The binder covered a surface built mostly from loops, with exposed hydrophobic side chains and backbone groups lying among charged residues. That surface belongs to the target, a RidA family protein from Cytophagia.

Target sequence: MKSKIVTLALLALFCFSCEMEDDDHQETSKEVTRFDREGSSILKGVKVPAGADMYFASGIVANPKDASKPAGDRERFGDTYEQSVSALKRIEEYLGEEGLSLKDVVAMKVYVAPDPLNDNKPDFDGWFKAYAEFFNNETNPNKVARSTIGVYTLVNPDMLVEVEVRAVYP

Starting minibinder, with three helices: KKYSIEEANEYRKFRLEENLKLIKEWYEERGEEPPFSEEEIADGDAALSDYPEELQELLQELAPEKFKEFFEERQ

In silico complex, binder last:
Amino acid sequence: MKSKIVTLALLALFCFSCEMEDDDHQETSKEVTRFDREGSSILKGVKVPAGADMYFASGIVANPKDASKPAGDRERFGDTYEQSVSALKRIEEYLGEEGLSLKDVVAMKVYVAPDPLNDNKPDFDGWFKAYAEFFNNETNPNKVARSTIGVYTLVNPDMLVEVEVRAVYP
Amino acid sequence: KKYSIEEANEYRKFRLEENLKLIKEWYEERGEEPPFSEEEIADGDAALSDYPEELQELLQELAPEKFKEFFEERQ
């Protein structure tokens, strides 16, 4: 009887401690681990803990730079760099609606279409320049896991870049 | 080879028309409505990933064919 009472008391205390540890574990389980690759602008990978909430965004393209220009006009959306900056600002706005910021982004896929004014080749340097202004810098030191690839087209041929992000709620 | 801004603008206009035609036909054949209007596409509201994978692949196949048609066959 003393052994069973002590066991029940320890189980009750243990269950209470388990609830407290579950709360602590849940809080710490939401922290991502960013596996850095020294000298690279991107991560080796990211570990997302069990139970963390994630936001999977659809691909985003730029807003018009000058909406008064007709479809097809170069100045309507600008070049790859300008469109990349616009797309990243749109992403930042959409993440903000979820209480997230670019610092919460863990992964990214980027599609770069050919630009006739760049010998009909993807302007990857334009994208890389924009990325560096939003990630891996003094304002946002975070890097992300990222793939950047060329495609033949996006839906509107005025679009030169499309960006998909994955974020983890803190 | 760099292309002039005038050539590039005319090409992108041509390509938009061809892309919109393909999208329209794809959905009509299935008795469905496209998820975006032509205006929404032109305004940057539609991304490639918003469309079924089959349609995405058709757009990828169409683009190099239309590039060749516009620039290499026009002379």
């Amino acid at each position: 009887m003393k052994s069973k009472i002590v066991t029940l008391a320890l189980l009750a205390l243990f269950c209470f401690s388990c609830e407290m540890e579950d709360d602590d574990h849940q809080e710490t389980s939401k922290e991502v681990t960013r596996f850095d690759r020294e000298g690279s602008s991107i991560l080796k990978g990211v570990k997302v803990p069990a139970g963390a909430d994630m936001y999977f965004a659809s691909g985003i393209v730029a807003n018009p730079k000058d909406a008064s220009k007709p479809a097809g006009d170069r100045e309507r959306f600008g070049d790859t760099y300008e469109q990349s900056v616009s797309a990243l600002k749109r992403i930042e706005e959409y993440l903000g609606e979820e209480g997230l910021s670019l610092k919460d982004v863990v992964a990214m896929k980027v599609y770069v279409a050919p630009d006739p004014l760049n010998d009909n080749k993807p302007d990857f340097d334009g994208w890389f320049k924009a990325y560096a202004e939003f990630f891996n810098n003094e304002t946002n030191p975070n890097k992300v896991a990222r793939s950047t690839i060329g495609v033949y087209t996006l839906v509107n041929p005025d679009m030169l870049v499309e960006v998909e992000v994955r974020a983890v709620y803190p | 080879k760099k292309y002039s801004i005038e050539e590039a603008n005319e090409y992108r206009k041509f390509r938009l028309e061809e892309n919109l035609k393909l999208i329209k036909e794809w959905y009509e054949e299935r008795g469905e409505e496209p998820p975006f209007s032509e205006e929404e596409i032109a305004d940057g509201d539609a991304a490639l990933s918003d469309y079924p994978e089959e349609l995405q692949e058709l757009l990828q196949e169409l683009a190099p064919e239309k590039f060749k048609e516009f620039f290499e066959e026009r002379q």

All structures and binding outcomes here were computed, and none rests on experiment. Each candidate carried mutations in the binder and was compared with the template, the best design up to that point.

The first candidate changed asparagine 9 to serine and phenylalanine 67 to leucine. Asn9, in helix 1, had touched the target's Gly72 and Asp73 and hydrogen-bonded to its Arg74 backbone, while Phe67, in helix 3, lay against target Asn120. The variant was predicted to bind less avidly than the template. Ser9 bonded to the Gly72 backbone instead, and Leu67 hardly reached Asn120, suggesting that the smaller side chains covered too little surface.

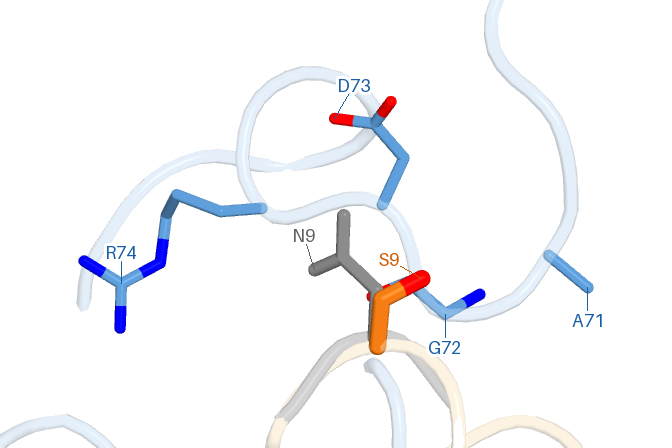
Asparagine 9 to serine near target Gly72, Asp73 and Arg74, with the old side chain gray, the new one orange and target residues blue. Only one of the repeated predictions is pictured each time, with dashes for its possible hydrogen bonds; the text goes by what most predictions agree on, which may be fewer bonds.

Next came lysine 1 to leucine, tyrosine 11 to arginine and aspartate 45 to asparagine. Lys1 had grazed target Asp119, Tyr11 had rested on target Pro116, and Asp45 had formed a salt bridge with target Arg90. After these mutations, the predicted affinity was far lower. No reliable binding arrangement emerged, although removing an aromatic contact and a charge pair could each have mattered.

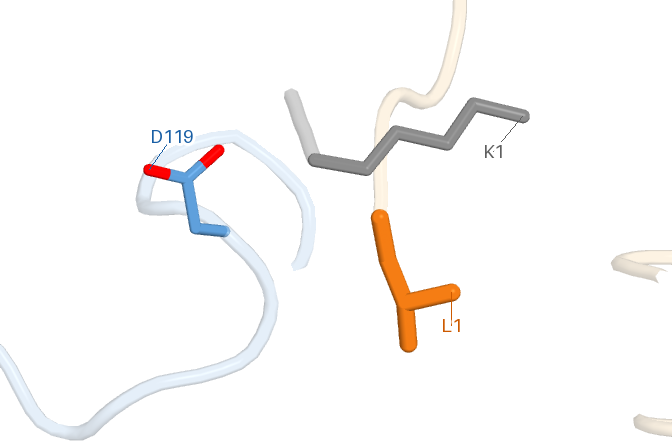
Lysine 1 to leucine beside target Asp119.

Another candidate combined asparagine 19 to glutamine, in helix 1, with proline 64 to isoleucine, in helix 3. Asn19 had hydrogen-bonded to the target's Val155 backbone, and Pro64 had touched its Tyr152. Under these mutations, the modelled interface became much stronger, and this became the template. Gln19 kept the Val155 bond and added bonds to target Thr153 and the Leu154 backbone, while Ile64 still met Tyr152. The longer amide probably reached more partners, and replacing proline may have steadied the helix, but the effects were not separated.

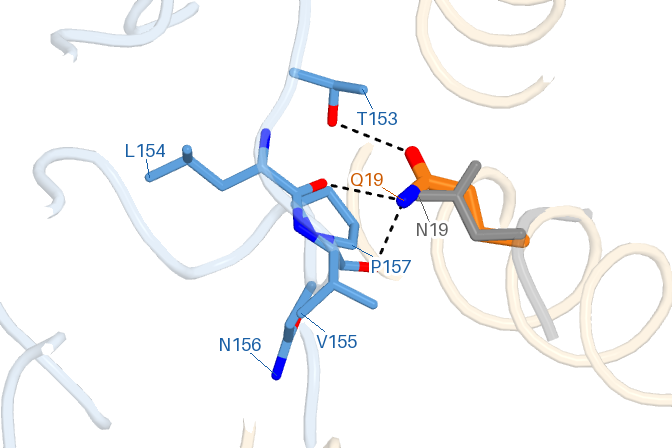
Asparagine 19 to glutamine along target residues Thr153 to Pro157.

Arginine 12 to histidine, aspartate 43 to asparagine and tyrosine 51 to methionine followed. Arg12 had paired with target Asp158 while sitting close to the like-charged target Arg74. Asp43, in helix 2, had paired with target Arg76, and the loop residue Tyr51 had touched target Val155. Once these were introduced, the design became a tighter binder in the prediction, and all were carried forward. His12 hydrogen-bonded to Asp158 and touched target Gly72, Pro116 and Pro157, Asn43 hydrogen-bonded to Arg76, and Met51 stayed on Val155. Relief of the repulsion near Arg74 may have outweighed the lost salt bridges.

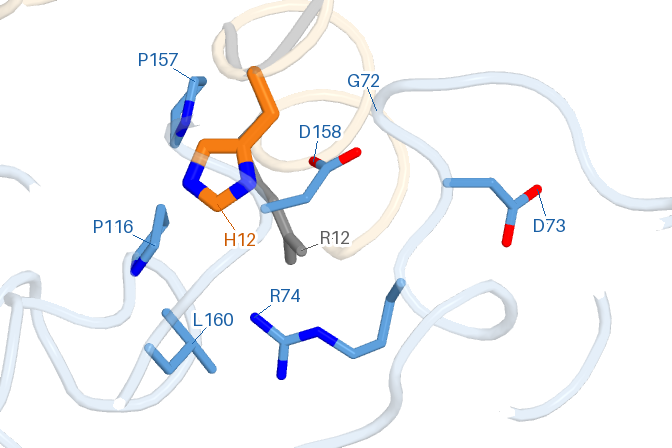
Arginine 12 to histidine among target Gly72, Arg74, Pro116, Pro157 and Asp158.

The next candidate changed histidine 12 to leucine and asparagine 43 to arginine, at the residues bonded to target Asp158 and Arg76. The calculation marked it as binding far worse. Leu12 kept the nonpolar contacts but could not hydrogen-bond, and Arg43 only skimmed the target. Placing a positive charge near Arg76 was plausibly unfavorable.

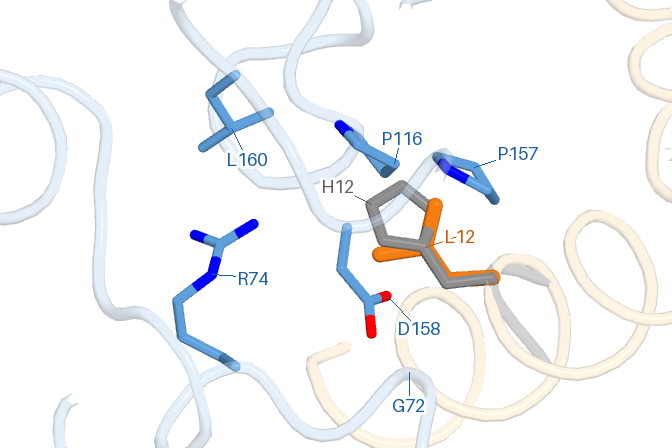
Histidine 12 to leucine near target Pro116, Pro157 and Asp158.

Leucine 16 to isoleucine was then combined with alanine 46 to glutamate and alanine 63 to leucine. On the target, Leu16 had touched Asn156 and Pro157, Ala46 had brushed Val61 and Val155, and Ala63 had sat against Tyr152 and Thr153. Together these probably impaired binding severely, according to the model. The complex could not be placed with confidence, so crowding at the former alanines is only a guess.

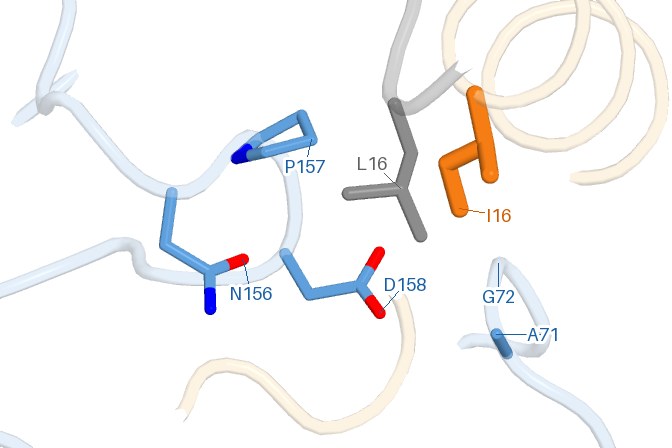
Leucine 16 to isoleucine near target Ala71, Asn156 and Pro157.

Another candidate carried asparagine 43 to aspartate, leucine 59 to methionine and isoleucine 64 to leucine. Asn43 had bonded to target Arg76, while in helix 3 Leu59 had grazed target Thr153 and Ile64 had met target Tyr152. This variant was expected to bind less avidly than the template. Asp43 restored the salt bridge, Leu64 stayed on Tyr152, and Met59 reached target Val155 as binder Met51 lost it. The contacts offer no clear explanation.

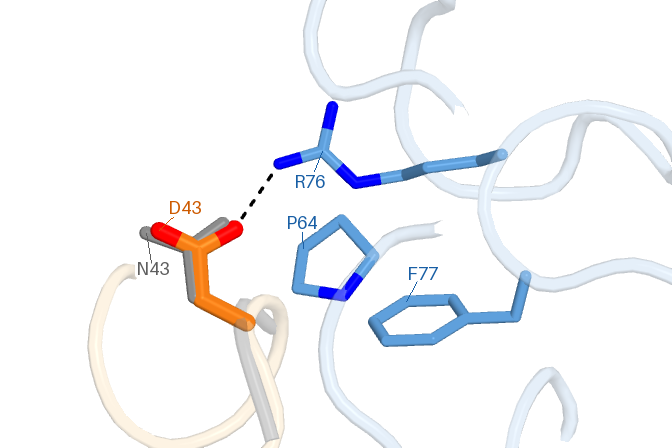
Asparagine 43 to aspartate near target Pro64, Arg76 and Phe77.

Isoleucine 64 to leucine, at the Tyr152 contact, was also tried with arginine 15 to leucine and leucine 16 to methionine. Arg15 had hydrogen-bonded to target Thr153 and touched target Pro157, and Leu16 had lain against Asn156 and Pro157. Afterwards, the computed affinity was about the same, and the template stayed. Leu15 kept only Pro157, Leu64 kept Tyr152, and Met16 extended to target Ala71 and Asp158. Its wider coverage may have offset lost hydrogen bonds, including the one from binder His12 to Asp158.

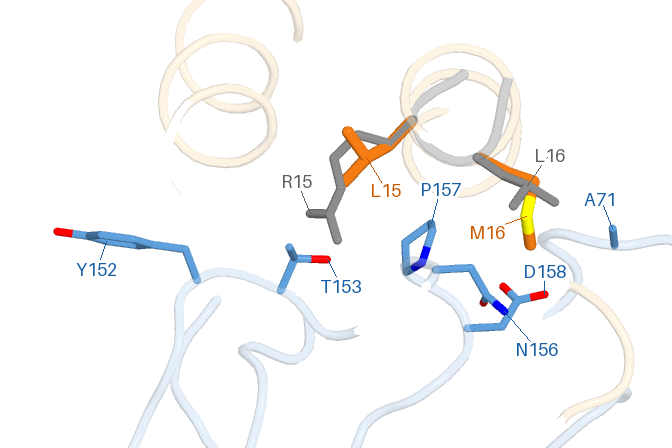
Leucine 16 to methionine and arginine 15 to leucine near target Ala71, Thr153, Pro157 and Asp158.

Leucine 16 to valine, again at the Asn156 and Pro157 contact, came with leucine 48 to valine and methionine 51 to phenylalanine. The loop residue Leu48 had touched target Leu154 and bonded through its backbone to target Glu162, and Met51 had covered target Val155. Under these mutations, the predicted interface became weaker. The new residues kept those contacts, but binder His12, Ala42 and Ser49 lost hydrogen bonds to the target's Asp158, Asn156 and Gly59 backbone, respectively. The altered shapes may have shifted the binder's seating.

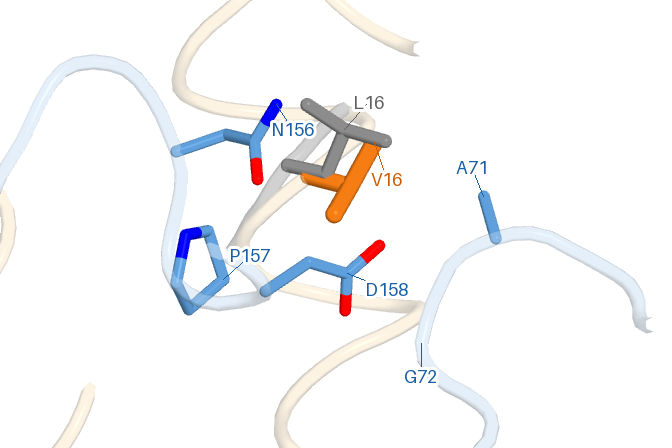
Leucine 16 to valine near target Ala71, Asn156 and Pro157.

The next candidate changed glutamine 19 to threonine, isoleucine 41 to phenylalanine and leucine 48 to valine. On the target, Gln19 had bonded along Thr153 to Val155, Ile41 of helix 2 had touched Val155 and bonded through its backbone to Asn156, and Leu48 had met Leu154 and Glu162. With these introduced, the design became a much weaker binder in the model. Phe41 kept its partners, but Val48 touched only Val155, and Thr19 scarcely reached the target. Threonine was probably too short to replace the glutamine's bonds.

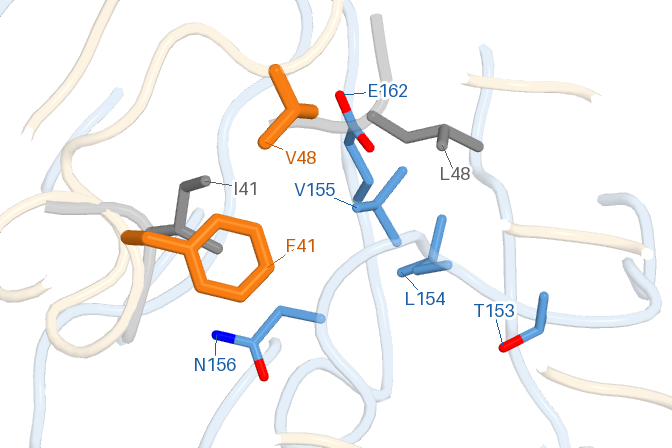
Isoleucine 41 to phenylalanine and leucine 48 to valine near target Leu154, Val155, Asn156 and Glu162.

Glutamine 19 to leucine, at the same hydrogen-bonding position, was paired with methionine 51 to tyrosine, over target Val155. The prediction labelled this candidate as binding far worse. Tyr51 still touched Val155, and Leu19 lay against Val155 and target Pro157 without hydrogen bonds. Binder Asp45 also lost its salt bridge to target Arg90. Nonpolar contact seemed a poor substitute for an amide facing exposed backbone.

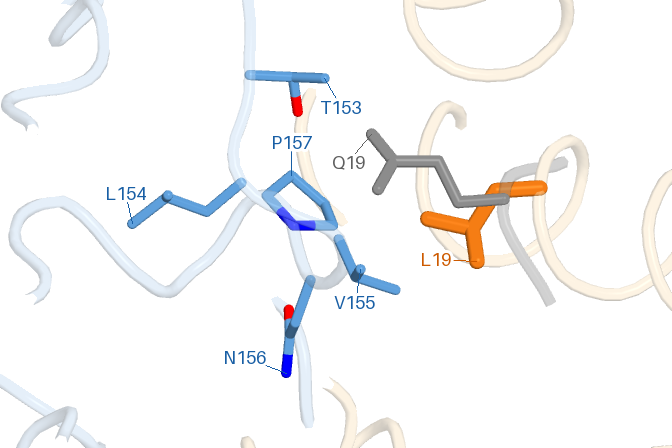
Glutamine 19 to leucine along target residues Thr153 to Pro157.

Then came leucine 16 to arginine, alanine 42 to glutamate and isoleucine 64 to alanine. On the target, Leu16 had touched Asn156 and Pro157, the Ala42 backbone had bonded to Asn156, and Ile64 had met Tyr152. The computation indicated that these probably impaired binding greatly. Arg16 touched target Ala71 and Pro157, Glu42 lost the backbone bond, and Ala64 remained on Tyr152. Charges around Asn156 and a smaller group against the tyrosine could each have contributed.

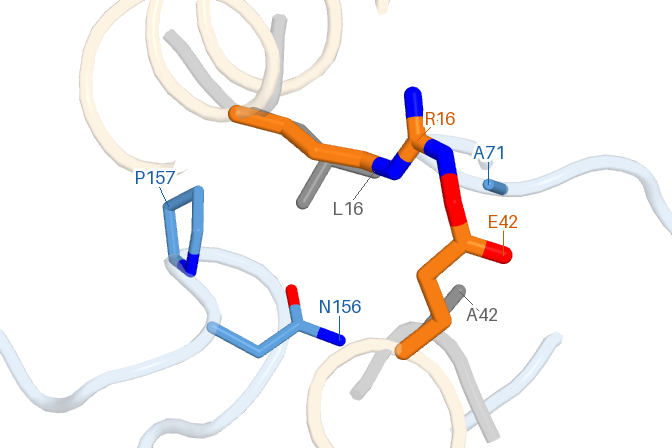
Alanine 42 to glutamate and leucine 16 to arginine near target Ala71, Asn156 and Pro157.

Lysine 13 to valine and tryptophan 26 to tyrosine both fell in helix 1. Lys13 had brushed the target's Ala71 and Gly72, and Trp26 had no lasting contact. The variant was predicted to bind more avidly than the template and replaced it. Neither new residue engaged the target more closely, but binder Tyr3 and Leu48 gained contact with target Asp119 and Val155, respectively, and the binder's Ala42 backbone bonded to target Arg76. Any benefit was presumably indirect.

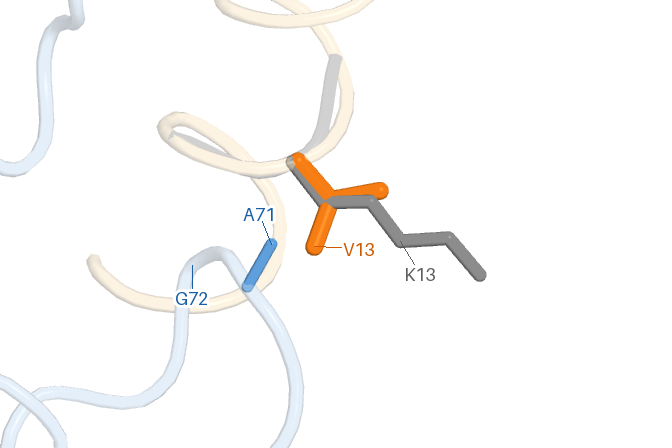
Lysine 13 to valine beside target Ala71 and Gly72.

The next candidate changed asparagine 9 to aspartate and asparagine 43 to serine. These amides had bonded to the target's Arg74 backbone and to its Arg76, respectively. After the mutations, the expected affinity was far lower. The model found no dependable placement. Aspartate cannot donate a hydrogen bond as asparagine does and may have been repelled by target Asp73, while serine may have fallen short of Arg76.

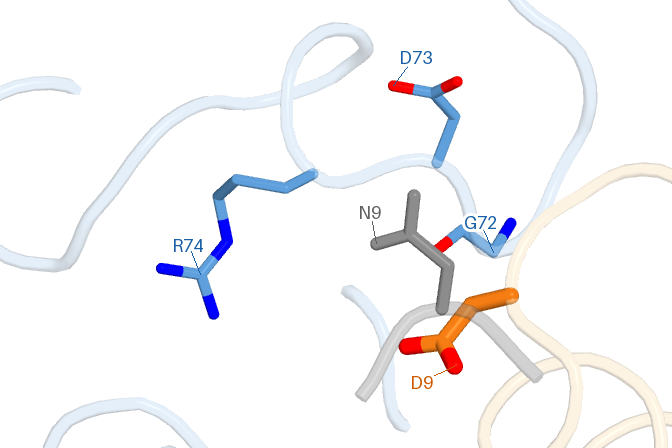
Asparagine 9 to aspartate, laid onto the template's pose beside target Gly72, Asp73 and Arg74.

Lysine 1 to arginine was combined with alanine 63 to glutamate. Lys1 had grazed the target's Leu117 and Asp119, and Ala63 had sat against its Tyr152 and Thr153. Under these mutations, the computed interface became far weaker. The binder's position was again uncertain. As with leucine earlier, position 63 may have lacked room, though neither replacement was tested alone.

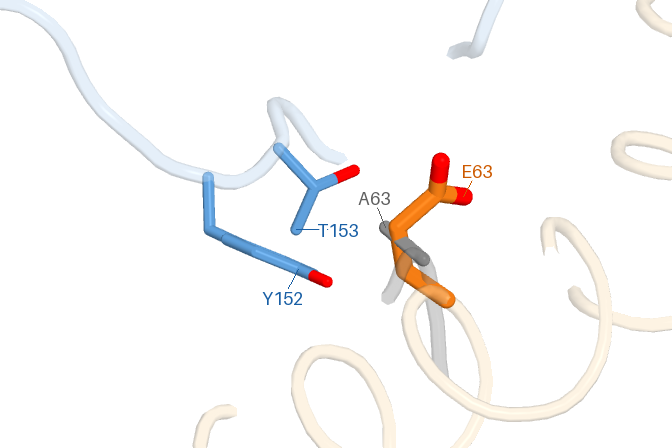
Alanine 63 to glutamate beside target Tyr152 and Thr153.

Alanine 8 to valine was paired with alanine 47 to leucine. Ala8, in helix 1, had rested on the target's Pro116 and Leu117, and the loop residue Ala47 on its Glu162. Once both were introduced, the design became a much weaker binder by prediction. Val8 kept its partners, Leu47 traded Glu162 for target Gly59, and binder Lys2, Tyr3 and Ile5 lost contacts with target Asp119 or Leu117. Extra bulk may have lifted the binder's N-terminal end away.

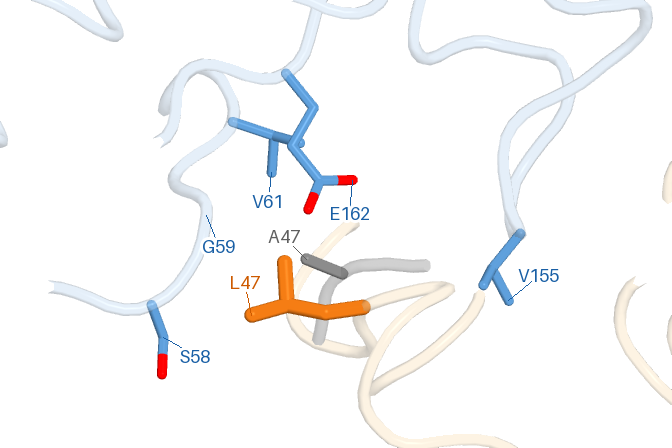
Alanine 47 to leucine near target Gly59, Val61 and Glu162.

The best design overall was the template carrying His12, Val13, Gln19, Tyr26, Asn43, Met51 and Ile64. Its interface was modelled with confidence, and it was predicted to bind far better than the starting design.

Final sequence: KKYSIEEANEYHVFRLEEQLKLIKEYYEERGEEPPFSEEEIANGDAALSDMPEELQELLQELAIEKFKEFFEERQ

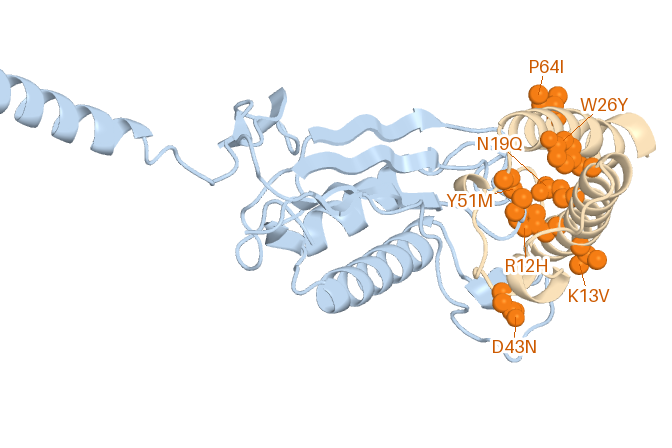
The final complex, with the target pale blue, the binder pale orange and side chains that differ from the start as orange spheres.

The predictions favor a binder that meets the target's Tyr152 to Asp158 stretch with both hydrogen bonds and nonpolar contact. They favor glutamine at binder position 19 for Thr153 and the adjoining backbone, histidine at 12 for Asp158, and hydrophobic side chains at 16, 41, 48, 51 and 64 to cover Pro157, Val155, Leu154 and Tyr152. Around that center, they favor binder asparagines at 9 and 43 for the target's Arg74 backbone and Arg76, and keeping binder Asp45 and Ser49 opposite target Arg90 and Glu162.

They disfavor enlarging the binder's alanines at 8, 47 and 63, replacing Gln19 with a short or nonpolar residue, and bringing positive charge near target Arg74 or Arg76. Because every candidate combined mutations, each of these single-position preferences remains an inference.